# Side-chain swaps in a nanobody against a cupin domain protein

The target was a cupin domain-containing protein from Actinomycetota.

Target sequence: MKAVFRQDASPVVDDEGVELRLAEIGGGMSAAFVRLPAGADLRPALKGLPDDLCQCPHWGYLLAGRLEMHTAHGRQEYRAGQAVYWAPGHAPVALEDTEYVDFSPTEEFRPVLDHLTGSK

Starting nanobody, numbered sequentially along the chain: QVQLVETGGGLVQPGGSLRLSCTASGFTSDDFTSNWVRQAPGKGLEWLSSIMADGDRTLYADSVKGRFTISRDNAKNTLYLQMNSLQPDDTAVYFCAKTLIGPLFKSETYWGQGTQVTVSS

Co-folded model of the target and the binder:
Amino acid sequence: MKAVFRQDASPVVDDEGVELRLAEIGGGMSAAFVRLPAGADLRPALKGLPDDLCQCPHWGYLLAGRLEMHTAHGRQEYRAGQAVYWAPGHAPVALEDTEYVDFSPTEEFRPVLDHLTGSK
Amino acid sequence: QVQLVETGGGLVQPGGSLRLSCTASGFTSDDFTSNWVRQAPGKGLEWLSSIMADGDRTLYADSVKGRFTISRDNAKNTLYLQMNSLQPDDTAVYFCAKTLIGPLFKSETYWGQGTQVTVSS
């Protein structure tokens, strides 16, 4: 059994208010702590992945703010206080300063992380 | 060379209106989010409004929602901020900025030099 504070997770992205902190929490799952400033659009960062979208499923909870999740079939807003499932094929756009935590299979997230950080 | 140039600032009376313009040149990508930000005297930067690269979403801070309208003219590479019902606490230097969160999570942010807006009797 594991627990992790946001400040103890590894900072894999920290640039101009965009923050991704990542920790493996067991069971083949990783926790991602995400902060996005209002107006942050991650669609350009995902170009080059299959269908130019994140194909890793996420289960999470919005702690603050509001974001729009873009898919091949449209987009939907999510806000603070919601528990969420984001199926494969998504890209976030922050509508406010937004903070959330999500959980994803470590091995399925690896190609997305490698793409976002330039590994491989 | 990338440039952003704001115009349209000036002195207005309370309740008045101004339209700010921001002309962009030298950008090689159309994936940037366009933003208006202001800095009141002695204060930090305050984000006001954004329009997404594809133009399908406009965002507003609560402090300006209903009074300010962001828009753009892609043929002129120009971003606009229509400001109505101005009050003295809207007095600030207004900046346009363009931001891209690109591959490798490398953020690029470009700023104009700002235009002064003063709301006074």
């Amino acid at each position: 059994m594991k627990a992790v504070f946001r400040q103890d997770a590894s900072p894999v992205v920290d640039d101009e208010g965009v923050e991704l902190r990542l920790a493996e929490i067991g069971g083949g799952m990783s926790a991602a702590f995400v902060r996005l400033p209002a107006g942050a659009d991650l669609r350009p960062a995902l170009k080059g992945l299959p269908d130019d979208l994140c194909q890793c499923p996420h289960w999470g909870y919005l702690l603050a703010g509001r974001l729009e999740m873009h898919t091949a079939h449209g987009r939907q807003e999510y806000r603070a206080g919601q528990a969420v499932y984001w199926a494969p094929g998504h890209a976030p756009v922050a509508l406010e300063d937004t903070e959330y935590v999500d959980f994803s299979p470590t091995e399925e997230f690896r190609p997305v992380l490698d793409h976002l950080t330039g590994s491989k | 060379q990338v440039q952003l140039v704001e115009t349209g600032g000036g002195l207005v009376q309370p309740g008045g209106s101004l339209r700010l313009s921001c002309t962009a040149s030298g950008f090689t990508s159309d994936d940037f989010t366009s933003n208006w930000v202001r800095q009141a005297p002695g204060k930090g930067l305050e984000w006001l409004s954004s329009i997404m690269a594809d133009g399908d979403r406009t965002l507003y801070a609560d402090s300006v929602k209903g009074r300010f309208t962001i828009s753009r003219d892609n043929a002129k590479n120009t971003l606009y901020l229509q400001m109505n019902s101005l009050q003295p606490d809207d007095t600030a230097v207004y900046f346009c900025a363009k931001t891209l969160i690109g591959p490798l999570f490398k953020s690029e942010t470009y700023w104009g030099q700002g235009t002064q807006v003063t709301v006074s009797s």

All structures and binding outcomes here were computed rather than measured.

## L59V and I101L

In the binder, L59 of CDR2 rested against target L95. I101 of CDR3 lay against target A40 and L42 and shared a backbone hydrogen bond with A45. Compared with the starting design, this variant was predicted to bind far worse.

No reliable bound structure emerged. Both swaps kept hydrophobic side chains, which suggested that size or branching mattered at one or both sites. The starting sequence remained the working design.

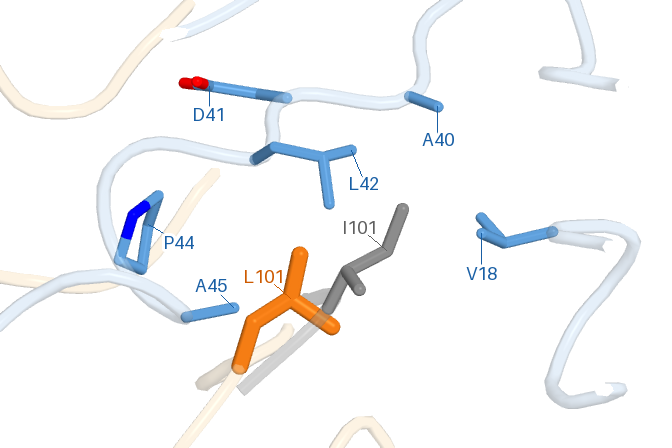
Binder swap I101L near target A40, L42 and A45, with the old side chain gray, the new one orange and target residues blue. In every panel, a dashed line is a polar contact in that particular model; the description keeps to bonds found in a majority of the models.

## D31G and F105Y

Binder D31, in CDR1, touched target P44 and formed a salt bridge with K47. Binder F105, in CDR3, sat among target V13, V18, L42, A45 and L116, its backbone hydrogen-bonded to that of L116. The swaps were expected to leave the nanobody far less able to bind.

The variant could not be placed confidently on the target and was dropped. Losing the salt bridge or pushing a hydroxyl into a nonpolar patch could each have been responsible.

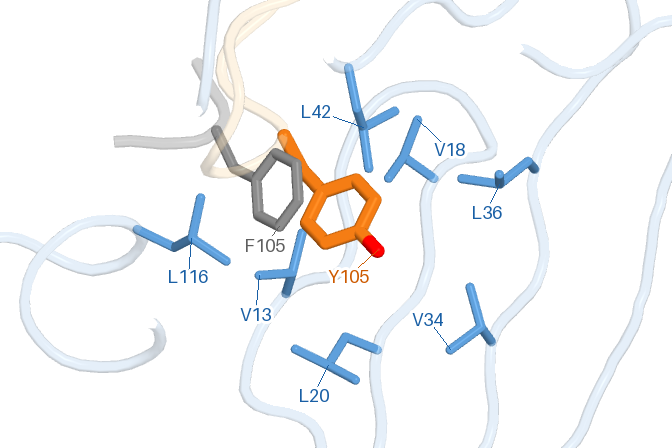
Binder swap F105Y, overlaid on the earlier design's pose, among target V13, V18, L42 and L116.

## D31V and T109H

This variant again replaced the binder's partner for target K47, along with CDR3 residue T109, which hydrogen-bonded to target E16. The main point was that the pair greatly weakened the predicted interaction.

Its binding geometry was uncertain, and neither swap was kept. Valine cannot form a salt bridge, and histidine may not have reproduced threonine's hydrogen bond, but the two effects could not be separated.

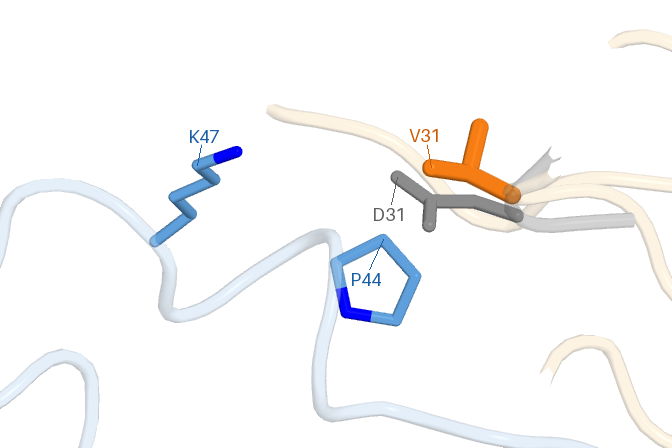
Binder swap D31V beside target P44 and K47.

## F105R

Here the only change was to binder F105, the ring lying among target V13, V18, L42, A45 and L116. Between variant and working design, the predicted advantage went to the working design by a wide margin.

There was no dependable complex to inspect. A charged side chain probably paid heavily for shedding water in such nonpolar surroundings.

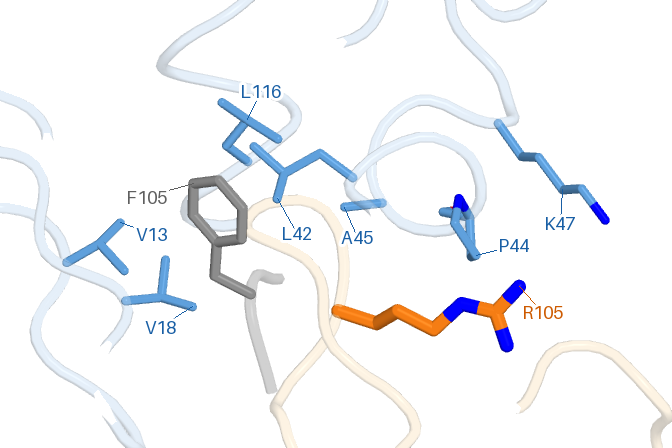
Binder swap F105R, overlaid on the earlier design's pose, near target V13, L42, A45 and L116.

## F105V

The same binder ring, with its hydrophobic contacts, was exchanged for a small nonpolar side chain. Computed binding came out far worse than for the working design.

The new contacts could not be established, and F105 stayed. Hydrophobicity alone was apparently insufficient: valine is short and branches next to the backbone, so it may have failed to reach target V13 and L116.

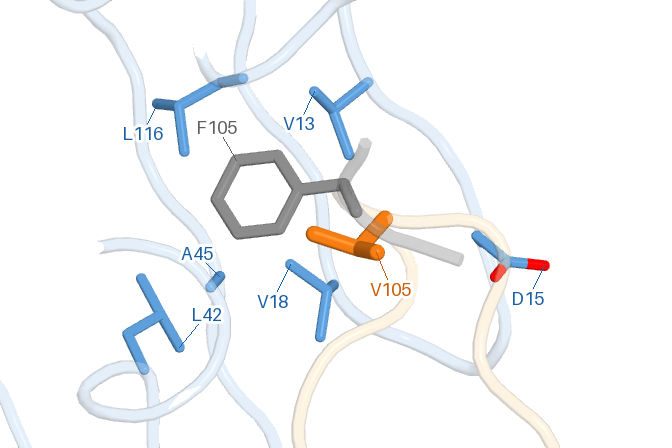
Binder swap F105V, overlaid on the earlier design's pose, near target V13, V18 and L116.

## D31E and D54K

Binder D31 paired with target K47, and binder D54, in CDR2, paired with target R43. The variant was predicted to be much less able to bind.

It yielded no trustworthy complex and was set aside. Glutamate preserved one negative charge, while lysine reversed the other, so repulsion from target R43 was a plausible cause. The extra length of E31 could also have contributed.

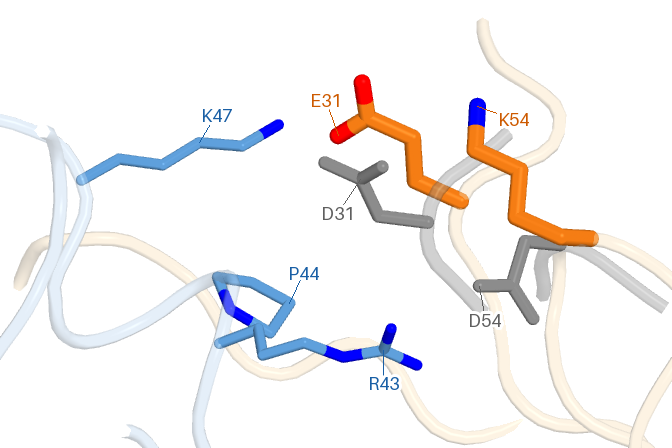
Binder swaps D31E and D54K, overlaid on the earlier design's pose, with target R43, P44 and K47.

## L104G

Binder L104, in CDR3, only grazed target H115, L116, T117 and G118. The thing to note was that removing its side chain strengthened the modelled interaction.

G104 formed a backbone-to-backbone hydrogen bond with target L116. Glycine's small size and conformational freedom probably let the loop settle closer to this helical stretch. L104G entered the working design.

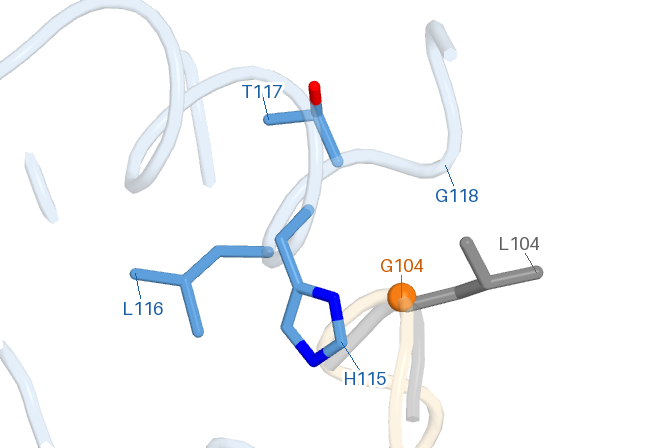
Binder swap L104G beside target H115, L116, T117 and G118.

## L59K and G104P

Binder L59 contacted target L95, and binder G104 held the new backbone bond to target L116. In predicted binding, the working design had a large advantage over this variant and was retained.

No convincing bound arrangement was found. Proline restricts the backbone and lacks an amide hydrogen, which may have undone what glycine allowed. Lysine also brought a charge to a hydrophobic contact, so either swap could have been costly.

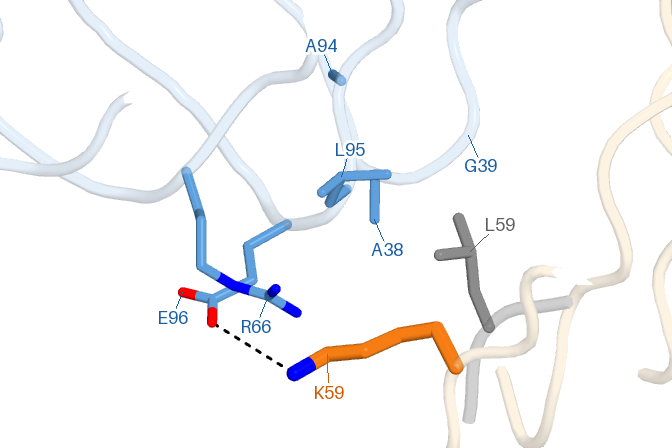
Binder swap L59K near target A38, R66 and L95.

## I101V and G104I

Both swaps fell in the binder's CDR3, where I101 leaned on target A40 and L42 and G104 bonded to the backbone of target L116. Relative to the working design, predicted binding was far worse.

The variant's position on the target was unresolved, and it was discarded. Valine may have left a gap at 101, while a branched side chain at 104 may have hindered the backbone's approach.

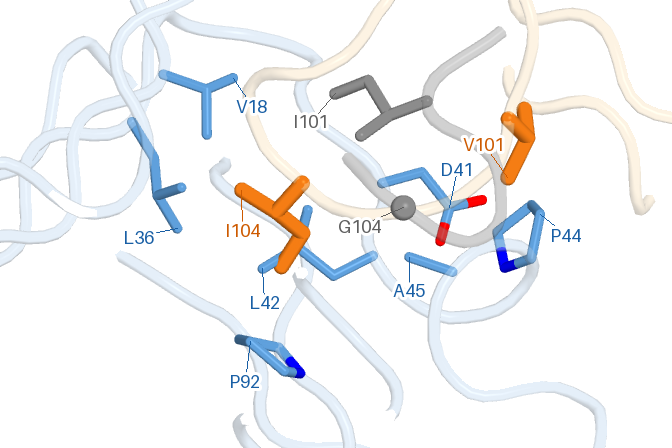
Binder swaps G104I and I101V, overlaid on the earlier design's pose, with target V18, L42, P44 and A45.

## M52W and G102M

Binder M52, in CDR2, lay against target G39, D41 and V93, while G102, in CDR3, just brushed target P44 and A45. Enlarging both was expected to leave the nanobody far less able to bind.

No contacts could be assigned with confidence. Crowding was a reasonable guess, since a rigid indole replaced a flexible chain and a glycine acquired bulk. Neither swap was carried forward.

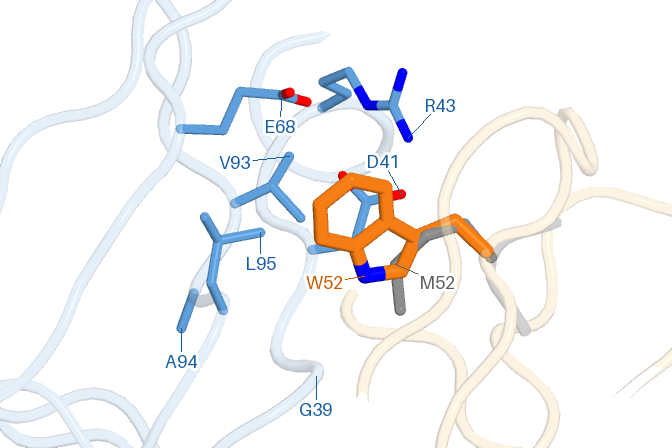
Binder swap M52W near target G39, D41 and V93.

## F105L and S107I

Binder F105 occupied the nonpolar patch around target V13, V18 and L116. Further along CDR3, S107 hydrogen-bonded to target D15 and touched E16. The key result was a much stronger predicted interaction.

L105 kept target V13, L116 and the backbone bond, but gave up V18, L42 and A45. I107 lost the hydrogen bonds to target D15 and instead fitted against D15, E16 and V18. Elsewhere, binder T33 gained a hydrogen bond to the backbone of target G39. The two aliphatic side chains may have covered this surface better together, although neither could be credited alone. Both joined the working design.

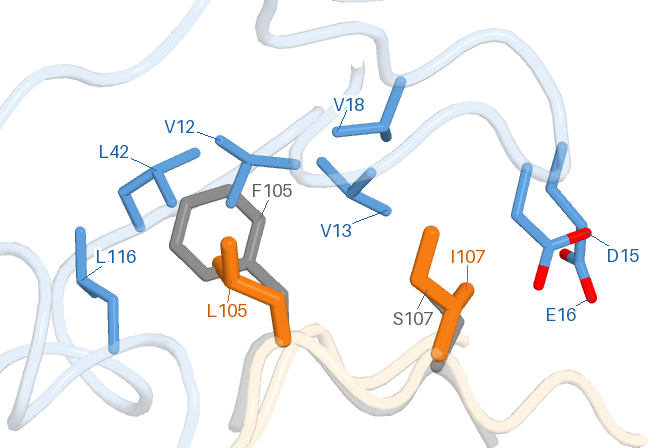
Binder swaps F105L and S107I among target V13, D15, E16, V18 and L116.

## F32Y and I107V

Binder F32, in CDR1, had no lasting contact with the target, whereas I107 touched target D15, E16 and V18. The computed comparison favored the working design, which stayed in place.

Y32 still made no consistent contact. V107 kept the same neighbors and added a backbone hydrogen bond to target D15, but binder T33 lost its bond to target G39. Valine may have filled the space less well, or Y32 may have shifted CDR1.

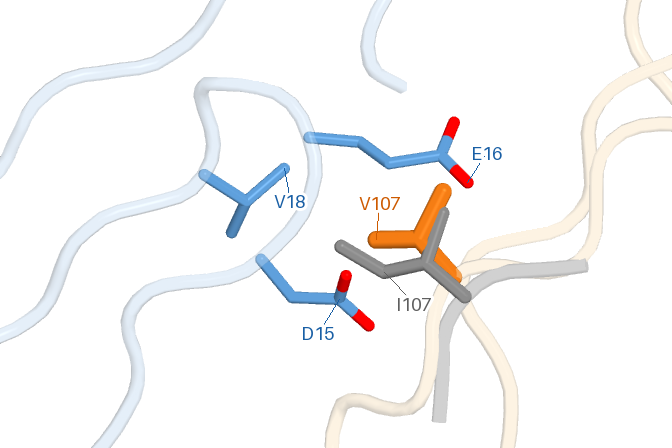
Binder swap I107V beside target D15, E16 and V18.

## I101H

Binder I101, which touched target A40 and L42 and bonded to the backbone of A45, was now changed alone. Predicted binding was worse than for the working design, so isoleucine was kept.

H101 preserved those contacts. However, binder G104 switched its backbone bond from target L116 to H115, and binder T33 lost its bond to target G39. The flat, polar ring probably suited this spot less well and nudged the loops.

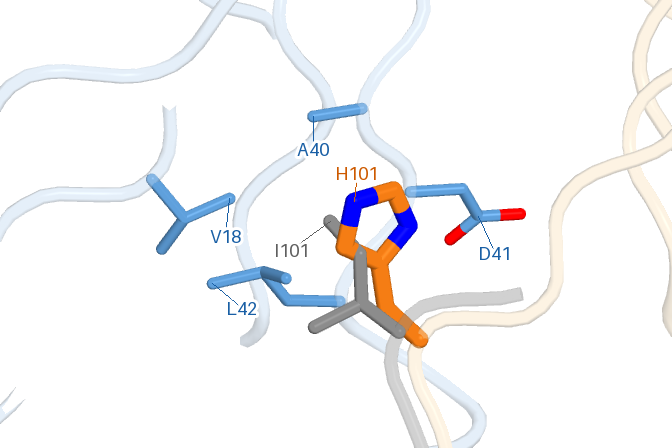
Binder swap I101H near target V18, A40, D41 and L42.

## T33V and R57L

Binder T33, in CDR1, hydrogen-bonded to the backbone of target G39. Binder R57, in CDR2, lay against target E68 and formed salt bridges with E68 and E77, but also sat near the positively charged R75. The variant was predicted to be better able to bind.

V33 only skimmed target G39 and D41, L57 settled against target L95, and binder M52 lost contact with target V93. Exposed salt bridges often contribute little, so a hydrophobic contact and relief from repulsion may have outweighed them. The share due to each swap was unknown, and both entered the working design.

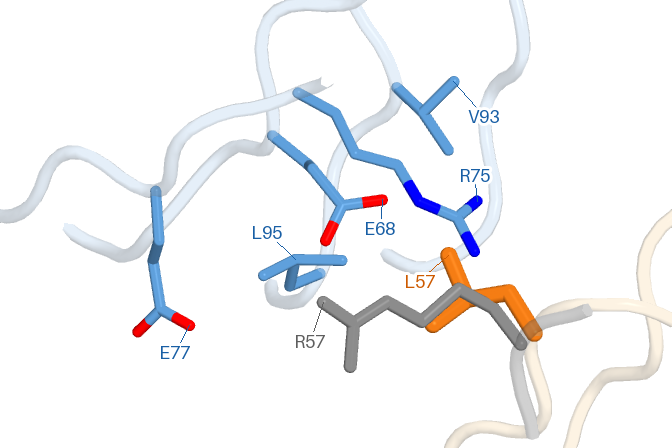
Binder swap R57L near target E68, R75, E77 and L95.

## P103V

Binder P103, in CDR3, made only glancing contact with target P44 and A45. The point here was that the swap left the predicted interaction about the same.

V103 lightly touched those residues plus target K47 and H115, and binder K65 came near the like-charged target R66. Neither side chain at 103 seemed to bear much of the interface. The working design kept proline.

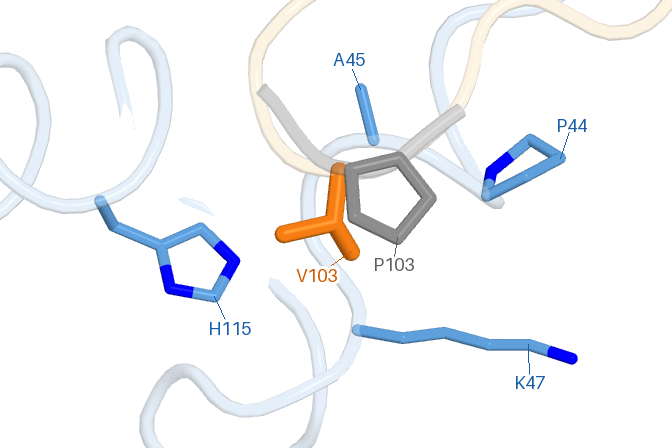
Binder swap P103V near target P44, A45, K47 and H115.

## I101R

Binder I101, seated against target A40 and L42, was replaced by a long, charged residue. The predicted advantage lay heavily with the working design.

No reliable complex was obtained, and the swap was rejected. Together with the histidine variant, this suggested that the site preferred a compact nonpolar side chain.

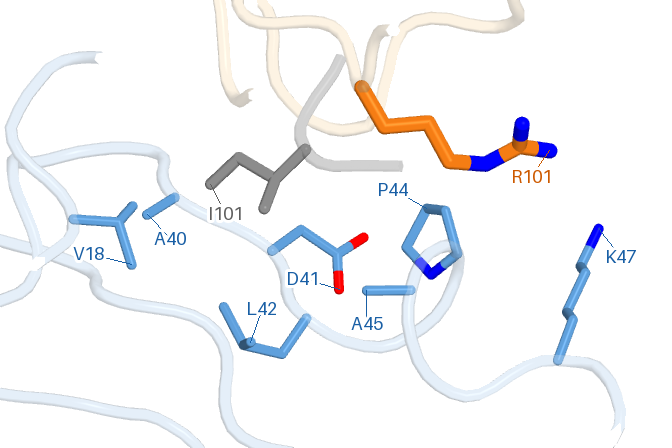
Binder swap I101R near target A40, L42, A45 and K47.

## G102I and I107M

Binder G102 scarcely reached target A45, while binder I107 lay across target D15, E16 and V18. Against the working design, modelled binding was far worse, and neither swap was kept.

I102 still hardly touched target A45. M107 retained target E16 and gained a backbone hydrogen bond to D15, but no longer fitted against D15 or V18. Binder D56 and P103 gained contacts with target R75 and A45, respectively. Lost packing at 107 or loop strain at 102 may have mattered, though the contacts did not fully explain so large a drop.

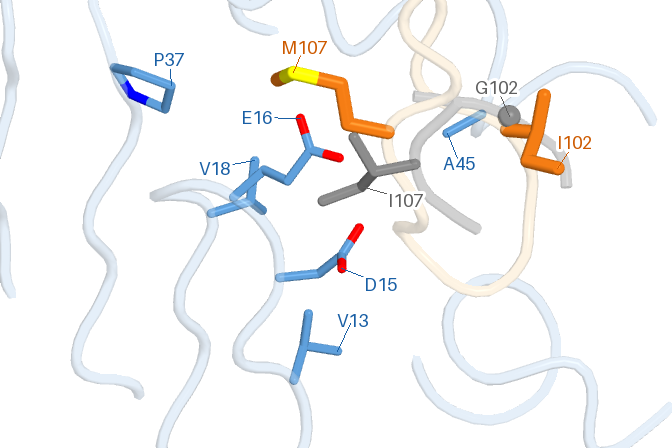
Binder swaps I107M and G102I with target D15, E16, V18 and A45.

## The final design

The best design came from the T33V and R57L variant and also carried L104G, F105L and S107I. It was predicted to bind far better than the start, with a confidently modelled interface.

Final sequence: QVQLVETGGGLVQPGGSLRLSCTASGFTSDDFVSNWVRQAPGKGLEWLSSIMADGDLTLYADSVKGRFTISRDNAKNTLYLQMNSLQPDDTAVYFCAKTLIGPGLKIETYWGQGTQVTVSS

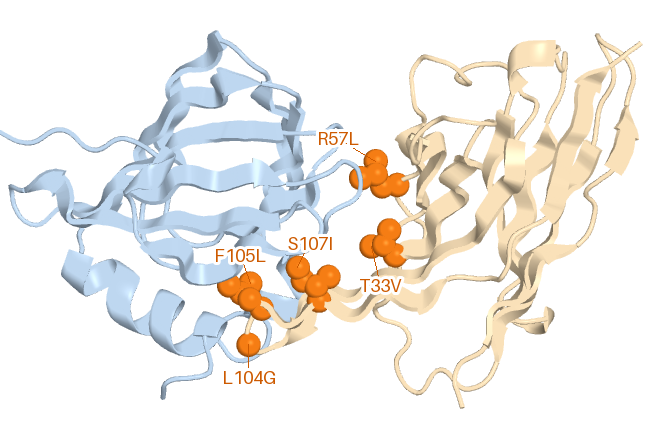
The whole final complex, with the target pale blue, the binder pale orange and side chains that differ from the start as orange spheres.

## What this target wants from a binder

The predictions favored a CDR3 that combined aliphatic packing with backbone hydrogen bonds to target A45 and L116. That meant isoleucine at binder position 101 against target A40 and L42, glycine at 104 beside target L116, and the pairing of leucine at 105 with isoleucine at 107 across target V13, D15, E16, V18 and L116. Position 103 tolerated either proline or valine.

Around this core, the favored design set binder L57 and L59 against target L95 and binder M52 against target G39. It kept acidic D31 and D54 opposite target K47 and R43, and T109 hydrogen-bonded to target E16. These positions were only changed in paired swaps, so their individual needs were less certain. Binder W47 and L100 touched target A38 and P44, respectively, but were never varied.

The predictions argued against arginine at 101 or 105, histidine at 101 and a side chain as short as valine at 105. More tentatively, they disfavored added bulk at 52 or 102, proline or isoleucine at 104, and positive charge at 54 or 59.